# Antibody variants against uracil phosphoribosyltransferase

The target is uracil phosphoribosyltransferase: MIRDENTNRADFIFYSNRINRLLVEEALNHLPVLPHTITTPVGRSYAGVKFEGKICGVSIMRAGEAMEQALRECCRSVRIGKILIQRDEETSQPKLFYDKLPEDIKERWVLLLDPMLATGGSALMAVDVLRSRGVPEEHICFLNLIASPEGAANFAQKFPKVRIVTAFVDQGLNEKNYIVPGLGDFGDRFYTL

The starting antibody Fv, with heavy (H:) and light (L:) chains each numbered sequentially, is: VH: QVQLVQSGAEVKKPGASVKVSCKASGYISEDYATHWVRQAPGQGLEWMGETLPFLRVTTYNEKFKGKATMTRDTSTSTAYMELSSLRSEDTAVYYCTIVNVPKLKDVYWGQGTLVTVSS VL: DIVMTQTPLSLSVTPGQPASISCRSSQSIPPLNPYNSLEWYLQKPGQSPKLLIYKISNRKSGVPDRFSGSGSGTDFTLKISRVEAEDVGVYYCFQRSSDGSTFGQGTKLEIK

Predicted complex (target, then binder):
């Protein structure tokens, strides 16, 4: 089933969107909250919580776009910035080509969106962009669908205060960066936690 | 080589709207941003706004917010700019231009579309 | 909004002599966003503008090496080391930004 690339694309997108919503909810659970009272149209009140500060998403394009919809489904009025990082044709290294971020981003909690963490170069560069705009490292939460062990280790080593929320850690780098079900104990712990 | 072909000249009355098209001949990737630029008779170039469809971003010059609407049909490689509530000072040549966002040197311009607004 | 101011607005040059056009922005161009670019365009009479220089100093392929761009911060310069008859037209500096872009007023270059 998963080995049939053409037949499984619709299934891949469907399952990815479901997982992305879970990633967003997990990331939101780590944000500071304050008690908040909600009054319904019929005059009843409920105890709840709300986020302490403002949030925004930041997509590492193009792949991060897949996670934007999940974020908007969880946070109706969320603002989403864009960072375009692609491989430089001459050096084969990641290169920043474009960014458009909220003007007040330094005052926000940032959900950084990239479904694929291979070598980590794009993610590292995106965090540097956010820090250059005044975002504290501890206000950044990186949401990721699939990570390589090397990429995850590199990212955590350089930015230990950035929270990482990932669904799968691959056993190694794969040439196509496809989701590989059955990621061993780490994957099982993620779903059972 | 990409060529941009714009729709033909138009004459409009004040208060009307105009929609200028800009079609690429040949393949262009979604990495191209489309800009709209106008030039009133005897005057300089004025940037109106841009669309980056692959990023779902549109940025308007503040002067044209609420007056210009920029869209793109990726299946036909055609960009559109609609200008509403036309006034005589909107008489100008309107250019589309595209730029490859990763490679800022890959820039192409349309031939321009004259829009004349007269009573 | 960023304002781009060109000087001079008109320039008359003897063939073979150098020319220099200045462009000043009202705000520094942020260096970290690579989409942000300071560009120079030439519009010959009756034609669409053509790109000469991007990213301050990079010459587009096919542009003669007598054209050079320089500058930093808010001050930028286009130089033509030896003006030729084909260089006649209006030169524009252009500040490209993801937050919005702006042309200078233009500098008309004529041959004496």
């Amino acid at each position: 089933m998963i080995r049939d690339e053409n037949t499984n694309r619709a299934d891949f997108i469907f399952y990815s969107n479901r997982i992305n919503r879970l990633l967003v909810e997990e990331a939101l659970n780590h944000l500071p909250v304050l008690p908040h009272t909600i009054t319904t149209p019929v005059g009843r009140s409920y105890a709840g919580v709300k986020f302490e500060g403002k949030i925004c998403g930041v997509s590492i394009m193009r792949a991060g776009e897949a996670m934007e919809q999940a974020l908007r489904e969880c946070c109706r009025s969320v603002r989403i910035g864009k960072i375009l990082i692609q491989r430089d044709e001459e050096t084969s290294q990641p290169k920043l080509f474009y960014d458009k971020l909220p003007e007040d981003i330094k005052e926000r909690w940032v959900l950084l969106l990239d479904p694929m963490l291979a070598t980590g170069g794009s993610a590292l560069m995106a965090v540097d962009v956010l820090r250059s705009r005044g975002v504290p490292e501890e206000h950044i939460c990186f949401l990721n669908l699939i990570a390589s062990p090397e990429g995850a280790a590199n990212f955590a080593q350089k930015f230990p205060k950035v929270r990482i929320v990932t669904a799968f850690v691959d056993q190694g780098l794969n040439e196509k960066n496809y989701i590989v079900p059955g990621l061993g104990d780490f994957g099982d712990r993620f779903y059972t936690l | 080589q990409v060529q941009l072909v714009q729709s033909g000249a138009e004459v409009k009355k004040p208060g009307a709207s105009v929609k200028v098209s800009c079609k690429a001949s040949g393949y262009i990737s979604e990495d191209y941003a489309t800009h709209w630029v106008r030039q009133a008779p005897g005057q300089g170039l004025e940037w109106m706004g841009e669309t980056l469809p692959f990023l779902r971003v549109t940025t308007y010059n503040e002067k044209f917010k609420g007056k210009a609407t920029m869209t793109r049909d990726t299946s036909t490689s055609t960009a559109y700019m609609e200008l509403s509530s036309l006034r005589s000072e909107d008489t100008a040549v309107y250019y589309c231009t595209i730029v490859n966002v990763p490679k800022l040197k890959d820039v192409y311009w349309g031939q321009g579309t004259l829009v004349t607004v007269s009573s | 909004d960023i304002v781009m101011t060109q000087t001079p607005l008109s320039l008359s040059v003897t063939p073979g002599q150098p020319a220099s056009i200045s462009c000043r922005s009202s705000q520094s161009i942020p260096p970290l966003n690579p989409y942000n670019s300071l560009e120079w365009y030439l519009q010959k009479p009756g034609q669409s503008p053509k790109l000469l220089i991007y990213k301050i100093s990079n010459r587009k392929s096919g542009v003669p090496d007598r054209f050079s761009g320089s500058g930093s911060g808010t001050d930028f310069t286009l130089k033509i080391s030896r003006v030729e008859a084909e260089d006649v037209g209006v030169y524009y500096c252009f500040q490209r930004s993801s937050d919005g872009s702006t042309f200078g007023q233009g500098t008309k270059l004529e041959i004496k």

Every structure and every effect on binding described here is a computational prediction, not a measurement.

## CDR-H2 and its partners

The first variant changes R to I at position H:56 in CDR-H2, where the arginine forms a salt bridge with the target's helical E65 (target residues carry no prefix). The mutation is predicted to destabilize the complex severely, so the starting design remains the incumbent, the best so far. The variant cannot be placed reliably on the target. Isoleucine has neither the charge nor the reach to pair with E65, which probably explains the loss.

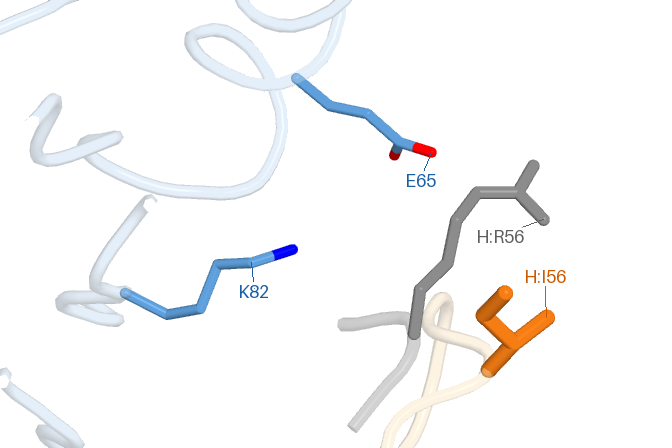
R to I at H:56 near E65 and K82, overlaid on the incumbent's pose, with the old side chain gray, the new one orange and target residues blue. The close-ups each come from a single predicted structure, whose polar contacts are dashed; the text counts only contacts that most of the models share.

Next, F to M at position H:54 is paired with Y to D at position L:35 in CDR-L1. H:F54 rests against L84, while L:Y35 touches Y98 and makes a backbone-to-backbone hydrogen bond with F97. Together they are predicted to destabilize the complex, and the incumbent stays. The binding geometry is uncertain. Both mutations take an aromatic ring away from a largely nonpolar surface, but their effects cannot be separated.

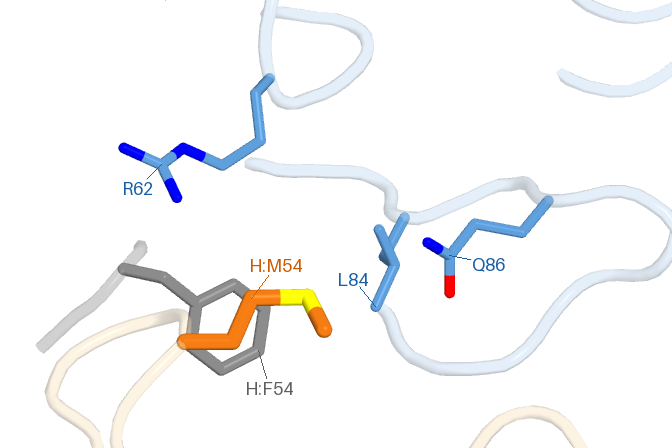
F to M at H:54, with target residues R62, L84 and Q86.

H:L55 lies against M61 and Y98, and its backbone hydrogen-bonds to K82. With L to S at position H:55, the prediction is a strongly destabilized complex, and the leucine is kept. No dependable pose emerges. Serine could still offer the backbone bond, so the likelier cause is the loss of nonpolar bulk between M61 and Y98.

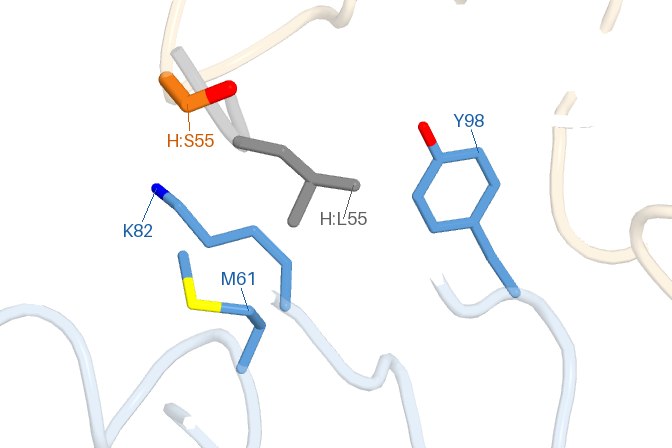
L to S at H:55, overlaid on the incumbent's pose, with M61, K82 and Y98.

## The light-chain loops and the heavy-chain contacts near L84

In CDR-L1, N to Y at position L:33 replaces an asparagine that touches the target's D99 and hydrogen-bonds to its backbone. A large destabilization is predicted, and the variant is dropped. Its position on the target is unresolved. A compact amide suits a close approach to a strand's backbone, and the much larger ring probably cannot make that bond from the same place.

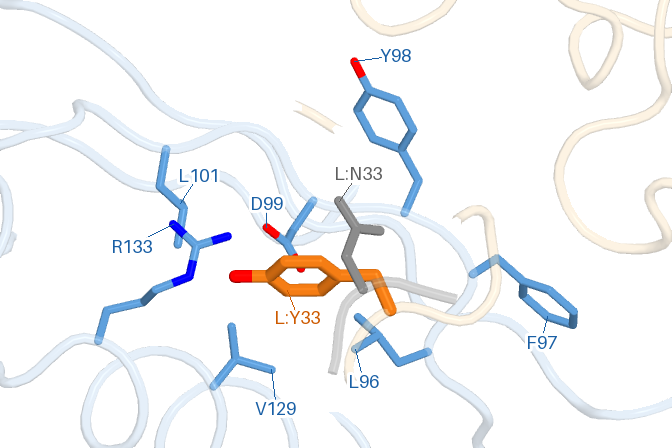
N to Y at L:33, overlaid on the incumbent's pose, with the target's L96 to D99, L101, V129 and R133.

One variant combines Y to F at position H:32 with F to L at position H:54. The tyrosine, in CDR-H1, has no lasting target contact, and the phenylalanine touches L84. This pair is predicted to stabilize the complex and becomes the incumbent. H:L54 keeps the L84 contact, H:F32 stays out of the interface, and L:Y35 loses its backbone bond to F97. Leucine may fit beside L84 more comfortably, or the missing hydroxyl may help CDR-H1 settle, but the contacts do not explain the gain.

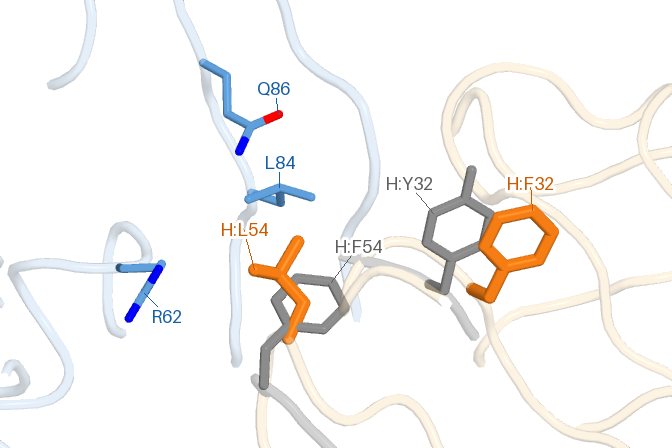
F to L at H:54 and Y to F at H:32, with R62, L84 and Q86.

D to A at position L:99 in CDR-L3 removes the carboxylate that forms a salt bridge with K100. The complex is predicted to be heavily destabilized, so the aspartate stays. There is no trustworthy pose to inspect, but alanine offers nothing to a lysine's charge, suggesting that this ion pair helps anchor the light chain.

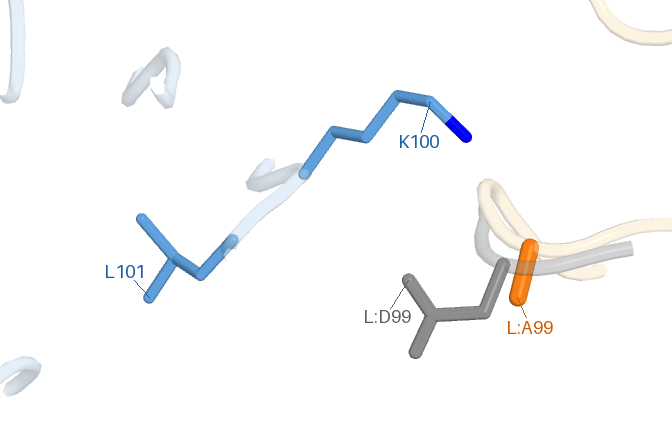
D to A at L:99, with target residues K100 and L101.

L to Q at position H:55 comes with Y to V at position L:35. In the incumbent, the leucine touches M61, L84 and Y98 and keeps its backbone bond to K82, while the tyrosine touches Y98. The combination is predicted to destabilize the complex greatly and is discarded. Its placement is uncertain. A polar amide in a nonpolar site would fail much as serine seems to, though the shorter side chain at L:35 may contribute too.

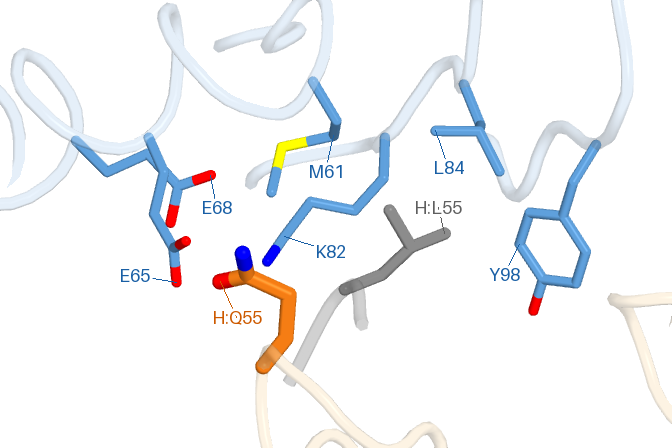
L to Q at H:55, overlaid on the incumbent's pose, with M61, E65, E68, K82, L84 and Y98.

## The loops around the target's 96–100 strand

In CDR-H3, the proline at H:102 sits against F97. Changing P to K at position H:102 is predicted to stabilize the complex substantially, and this variant takes over as incumbent. The lysine preserves the F97 contact and adds a hydrogen bond to Q86. Its long aliphatic stem can lie along a ring while its amino group reaches a polar partner, a plausible source of the gain. Removing proline may also let the loop relax.

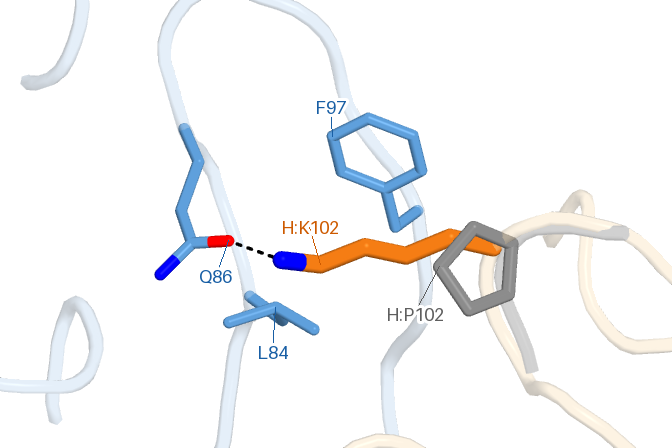
P to K at H:102, with L84, Q86 and F97.

E to D at position H:30 is tried with S to R at position L:98. The CDR-H1 glutamate forms a salt bridge with R62 in the incumbent. The CDR-L3 serine touches Y98, hydrogen-bonds to the backbone of the target's D99, and bonds through its own backbone to K100. The result is a sharp predicted destabilization, and neither mutation is kept. The pose is unreliable. Arginine may crowd the serine's site and bring positive charge near K100, while aspartate may fall short of R62, but this variant cannot apportion the damage.

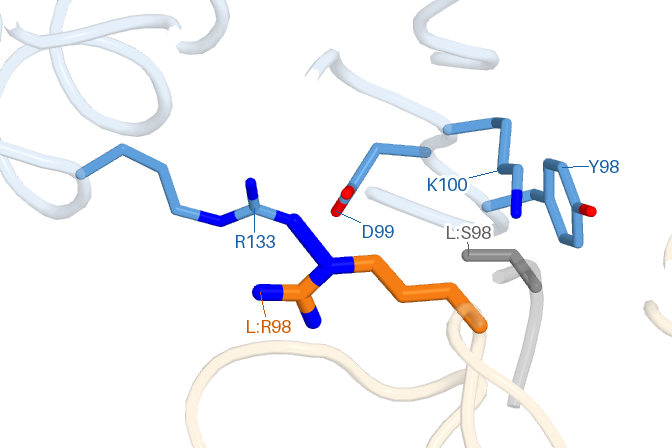
S to R at L:98, with the target's Y98, D99, K100 and R133.

Another pair is L to Q at position H:52 and P to R at position L:34. H:L52 contacts Y98, and L:P34 nestles against L96 and F97. These mutations are predicted to destabilize the complex markedly, leaving the incumbent in place. No clear binding arrangement results. Each puts a flexible polar side chain on a hydrophobic patch, and losing proline may loosen CDR-L1, so either could be responsible.

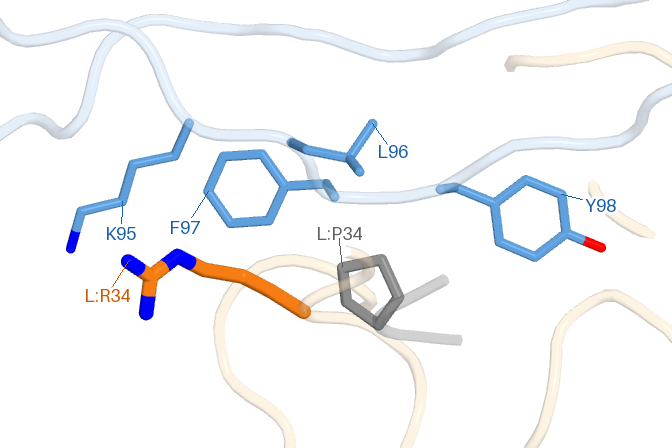
P to R at L:34, with K95, L96, F97 and Y98.

S to T at position L:98 adds a methyl group to the serine that touches Y98 and hydrogen-bonds with the target's D99 and K100. The change is predicted to destabilize the complex and is not carried forward. Threonine retains those interactions and also leans against K100, while H:V57 loses touch with K82. The contacts give no clear explanation, although a site with little spare room would fit both this result and the arginine variant.

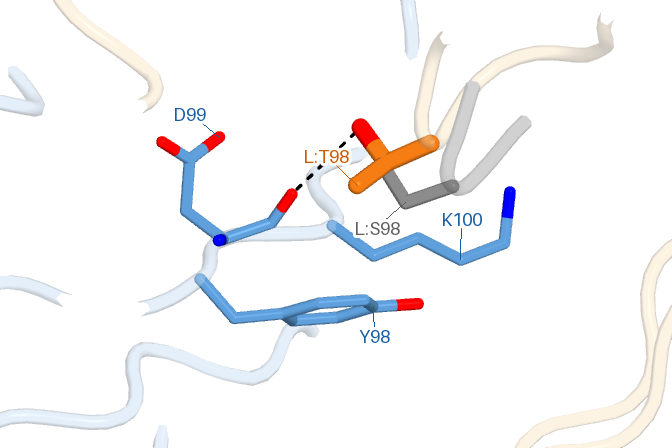
S to T at L:98, with the target's Y98, D99 and K100.

## The heavy chain beside R62 and E65

R to T at position H:56 is combined with V to I at position H:57. The arginine lies along E65 and forms a salt bridge with it, despite the nearby like charge of R62. The valine touches K82 and K100. Strong destabilization is the prediction, and the incumbent holds.

H:T56 has no persistent contact, and H:I57 keeps only K100. The H:E30–R62 bridge and the H:L55–K82 and H:K102–Q86 hydrogen bonds also disappear. New contacts form, including a backbone bond from H:P53 to Y98 and contact between L:L32 and D128, but apparently do not compensate. Losing the E65 bridge is a likely cause, though H:I57 may share the blame.

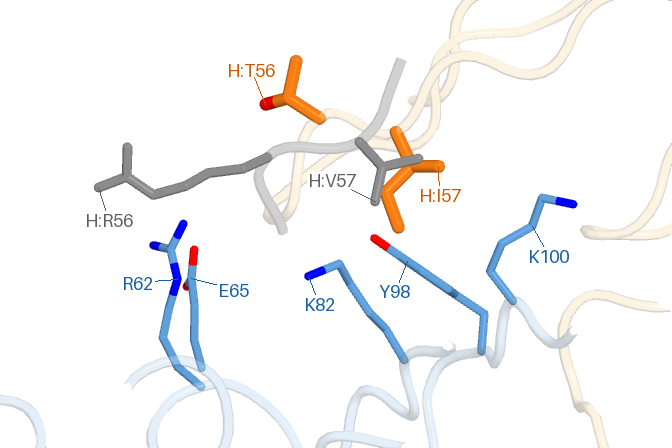
R to T at H:56 and V to I at H:57, with R62, E65, K82, Y98 and K100.

On its own, R to L at position H:56 replaces the partner of E65 with a nonpolar residue. This is predicted to destabilize the complex by a wide margin, so arginine stays. Leucine makes no sustained contact with the target. As with isoleucine and threonine, the missing positive charge is the simplest explanation, and any relief from repulsion by R62 seems too small to offset it.

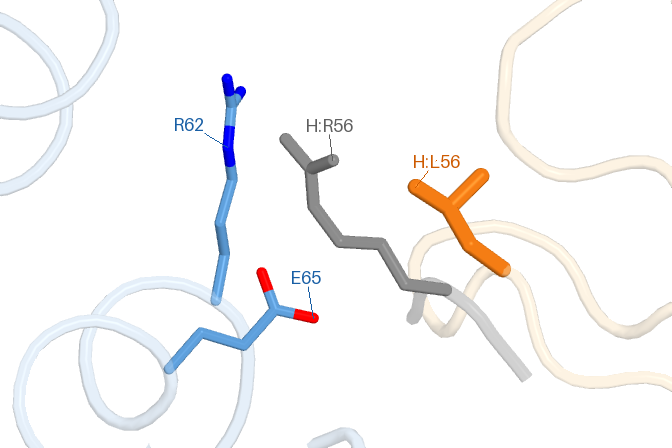
R to L at H:56, with R62 and E65.

E to D at position H:30, now alone, shortens the side chain that bridges to R62. Predicted stability is essentially unchanged, and the incumbent keeps its glutamate. Aspartate no longer holds a steady target contact, so this salt bridge appears dispensable, unlike the one to E65. That points to arginine at L:98 as the main problem in the earlier pair.

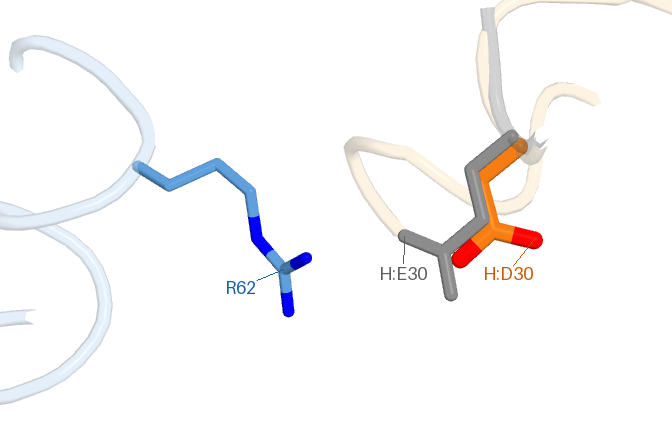
E to D at H:30, with R62.

## The surface around L84 and Y98

L to E at position H:55 puts a charge in place of the leucine that touches M61, L84 and Y98 and bonds through its backbone to K82. The variant is predicted to destabilize the complex badly and is set aside. Glutamate touches only K82, without a salt bridge. H:L52 gains contact with K100 and H:P53 with Y98, but H:V57 leaves K82 and H:R56 loses E65. Together with serine and glutamine, this suggests that a nonpolar H:55 both fills its site and helps position the neighboring arginine.

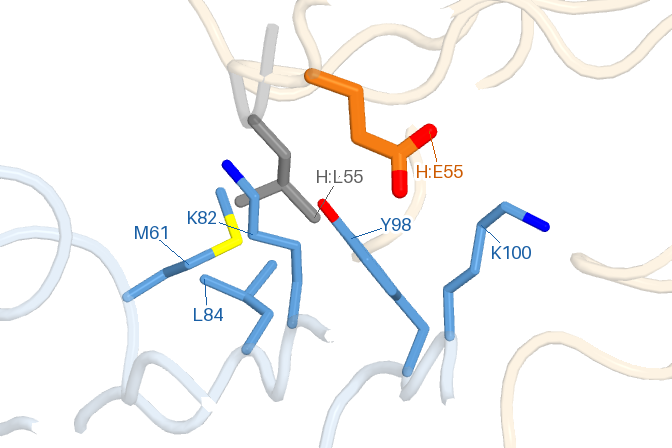
L to E at H:55, with M61, K82, L84, Y98 and K100.

Y to S at position L:35 accompanies E to D at position H:30, altering the residues that meet Y98 and R62, respectively. The complex is predicted to be greatly destabilized, and both mutations are left behind. H:D30 again lacks a stable contact, L:S35 still touches Y98, and H:E50 gains a hydrogen bond to Y98. Since H:D30 alone makes little difference, the serine is probably responsible. It likely covers much less of Y98 than a ring does, consistent with the aspartate and valine variants here.

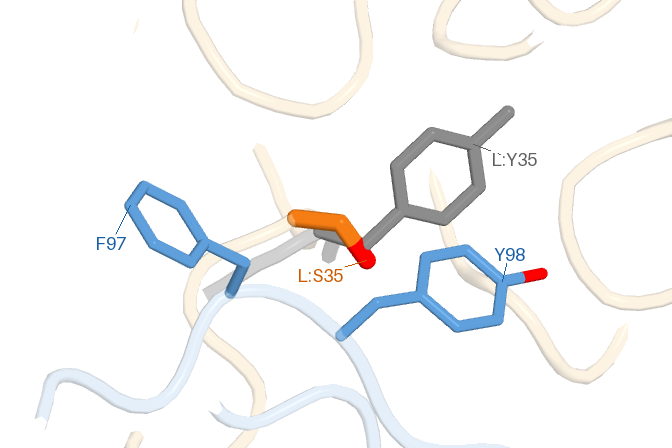
Y to S at L:35, with F97 and Y98.

D to Y at position H:31 is paired with L to F at position H:52. The CDR-H1 aspartate has no regular target contact, and the leucine touches Y98. The pair is predicted to stabilize the complex and becomes the incumbent. H:Y31 lies against L84 and Q86 and hydrogen-bonds to Q86, while H:F52 spans L84 and Y98. H:L55 gains side-by-side contact with K82, and H:V101 reaches F97. Meanwhile, H:L54 leaves L84, H:V57 leaves K82, and H:K102 loses its bond to Q86. The rings probably cover this surface more fully, though neither can be credited alone.

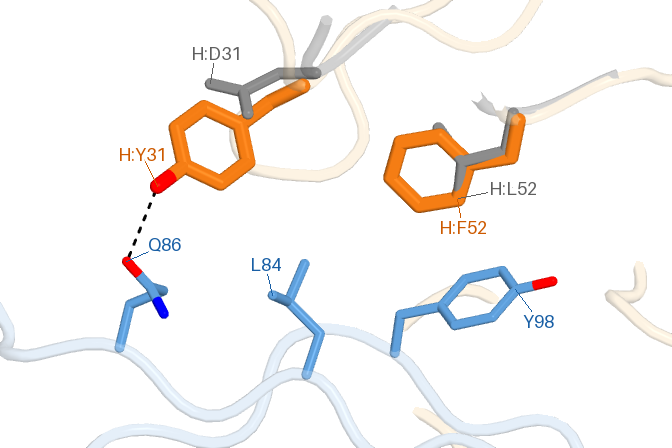
L to F at H:52 and D to Y at H:31, with L84, Q86 and Y98.

## What the target asks of a binder

This last incumbent is the best design overall, with a confidently modelled interface and a complex predicted to be far more stable than at the start. It carries H:Y31, H:F32, H:F52, H:L54 and H:K102 on an unchanged light chain: VH: QVQLVQSGAEVKKPGASVKVSCKASGYISEYFATHWVRQAPGQGLEWMGETFPLLRVTTYNEKFKGKATMTRDTSTSTAYMELSSLRSEDTAVYYCTIVNVKKLKDVYWGQGTLVTVSS VL: DIVMTQTPLSLSVTPGQPASISCRSSQSIPPLNPYNSLEWYLQKPGQSPKLLIYKISNRKSGVPDRFSGSGSGTDFTLKISRVEAEDVGVYYCFQRSSDGSTFGQGTKLEIK

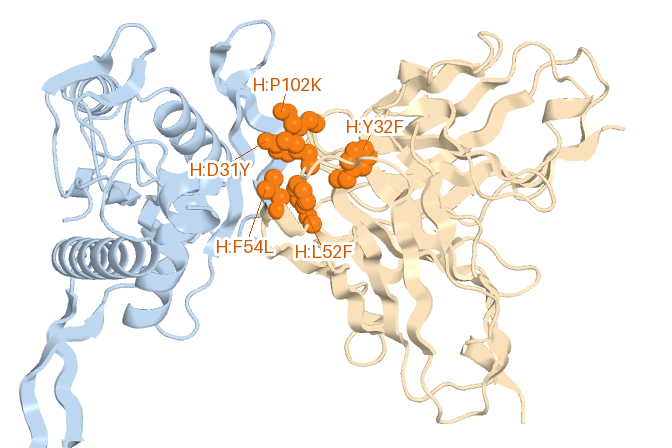
The whole final complex, with the target pale blue, the binder pale orange and side chains that differ from the start as orange spheres.

The predictions favor nonpolar coverage of the target's M61, L84, L96, F97 and Y98. Leucine at H:55 is central, joined by a ring at L:35, proline at L:34 and valine at H:101. Aromatic residues at H:31 and H:52 are favored as a pair. Lysine is preferred to proline at H:102, beside F97, although its bond to Q86 does not survive in the final design.

Around that surface, the predictions favor arginine at H:56 for E65 and aspartate at L:99 for K100, while the bridge from H:30 to R62 appears optional. Small hydrogen-bonding residues, asparagine at L:33 and serine at L:98, suit the backbone of the target's D99. The changes to avoid are polar or charged side chains at H:55, loss of the charge at H:56 or L:99, extra bulk at L:33 or L:98, and probably a small residue at L:35.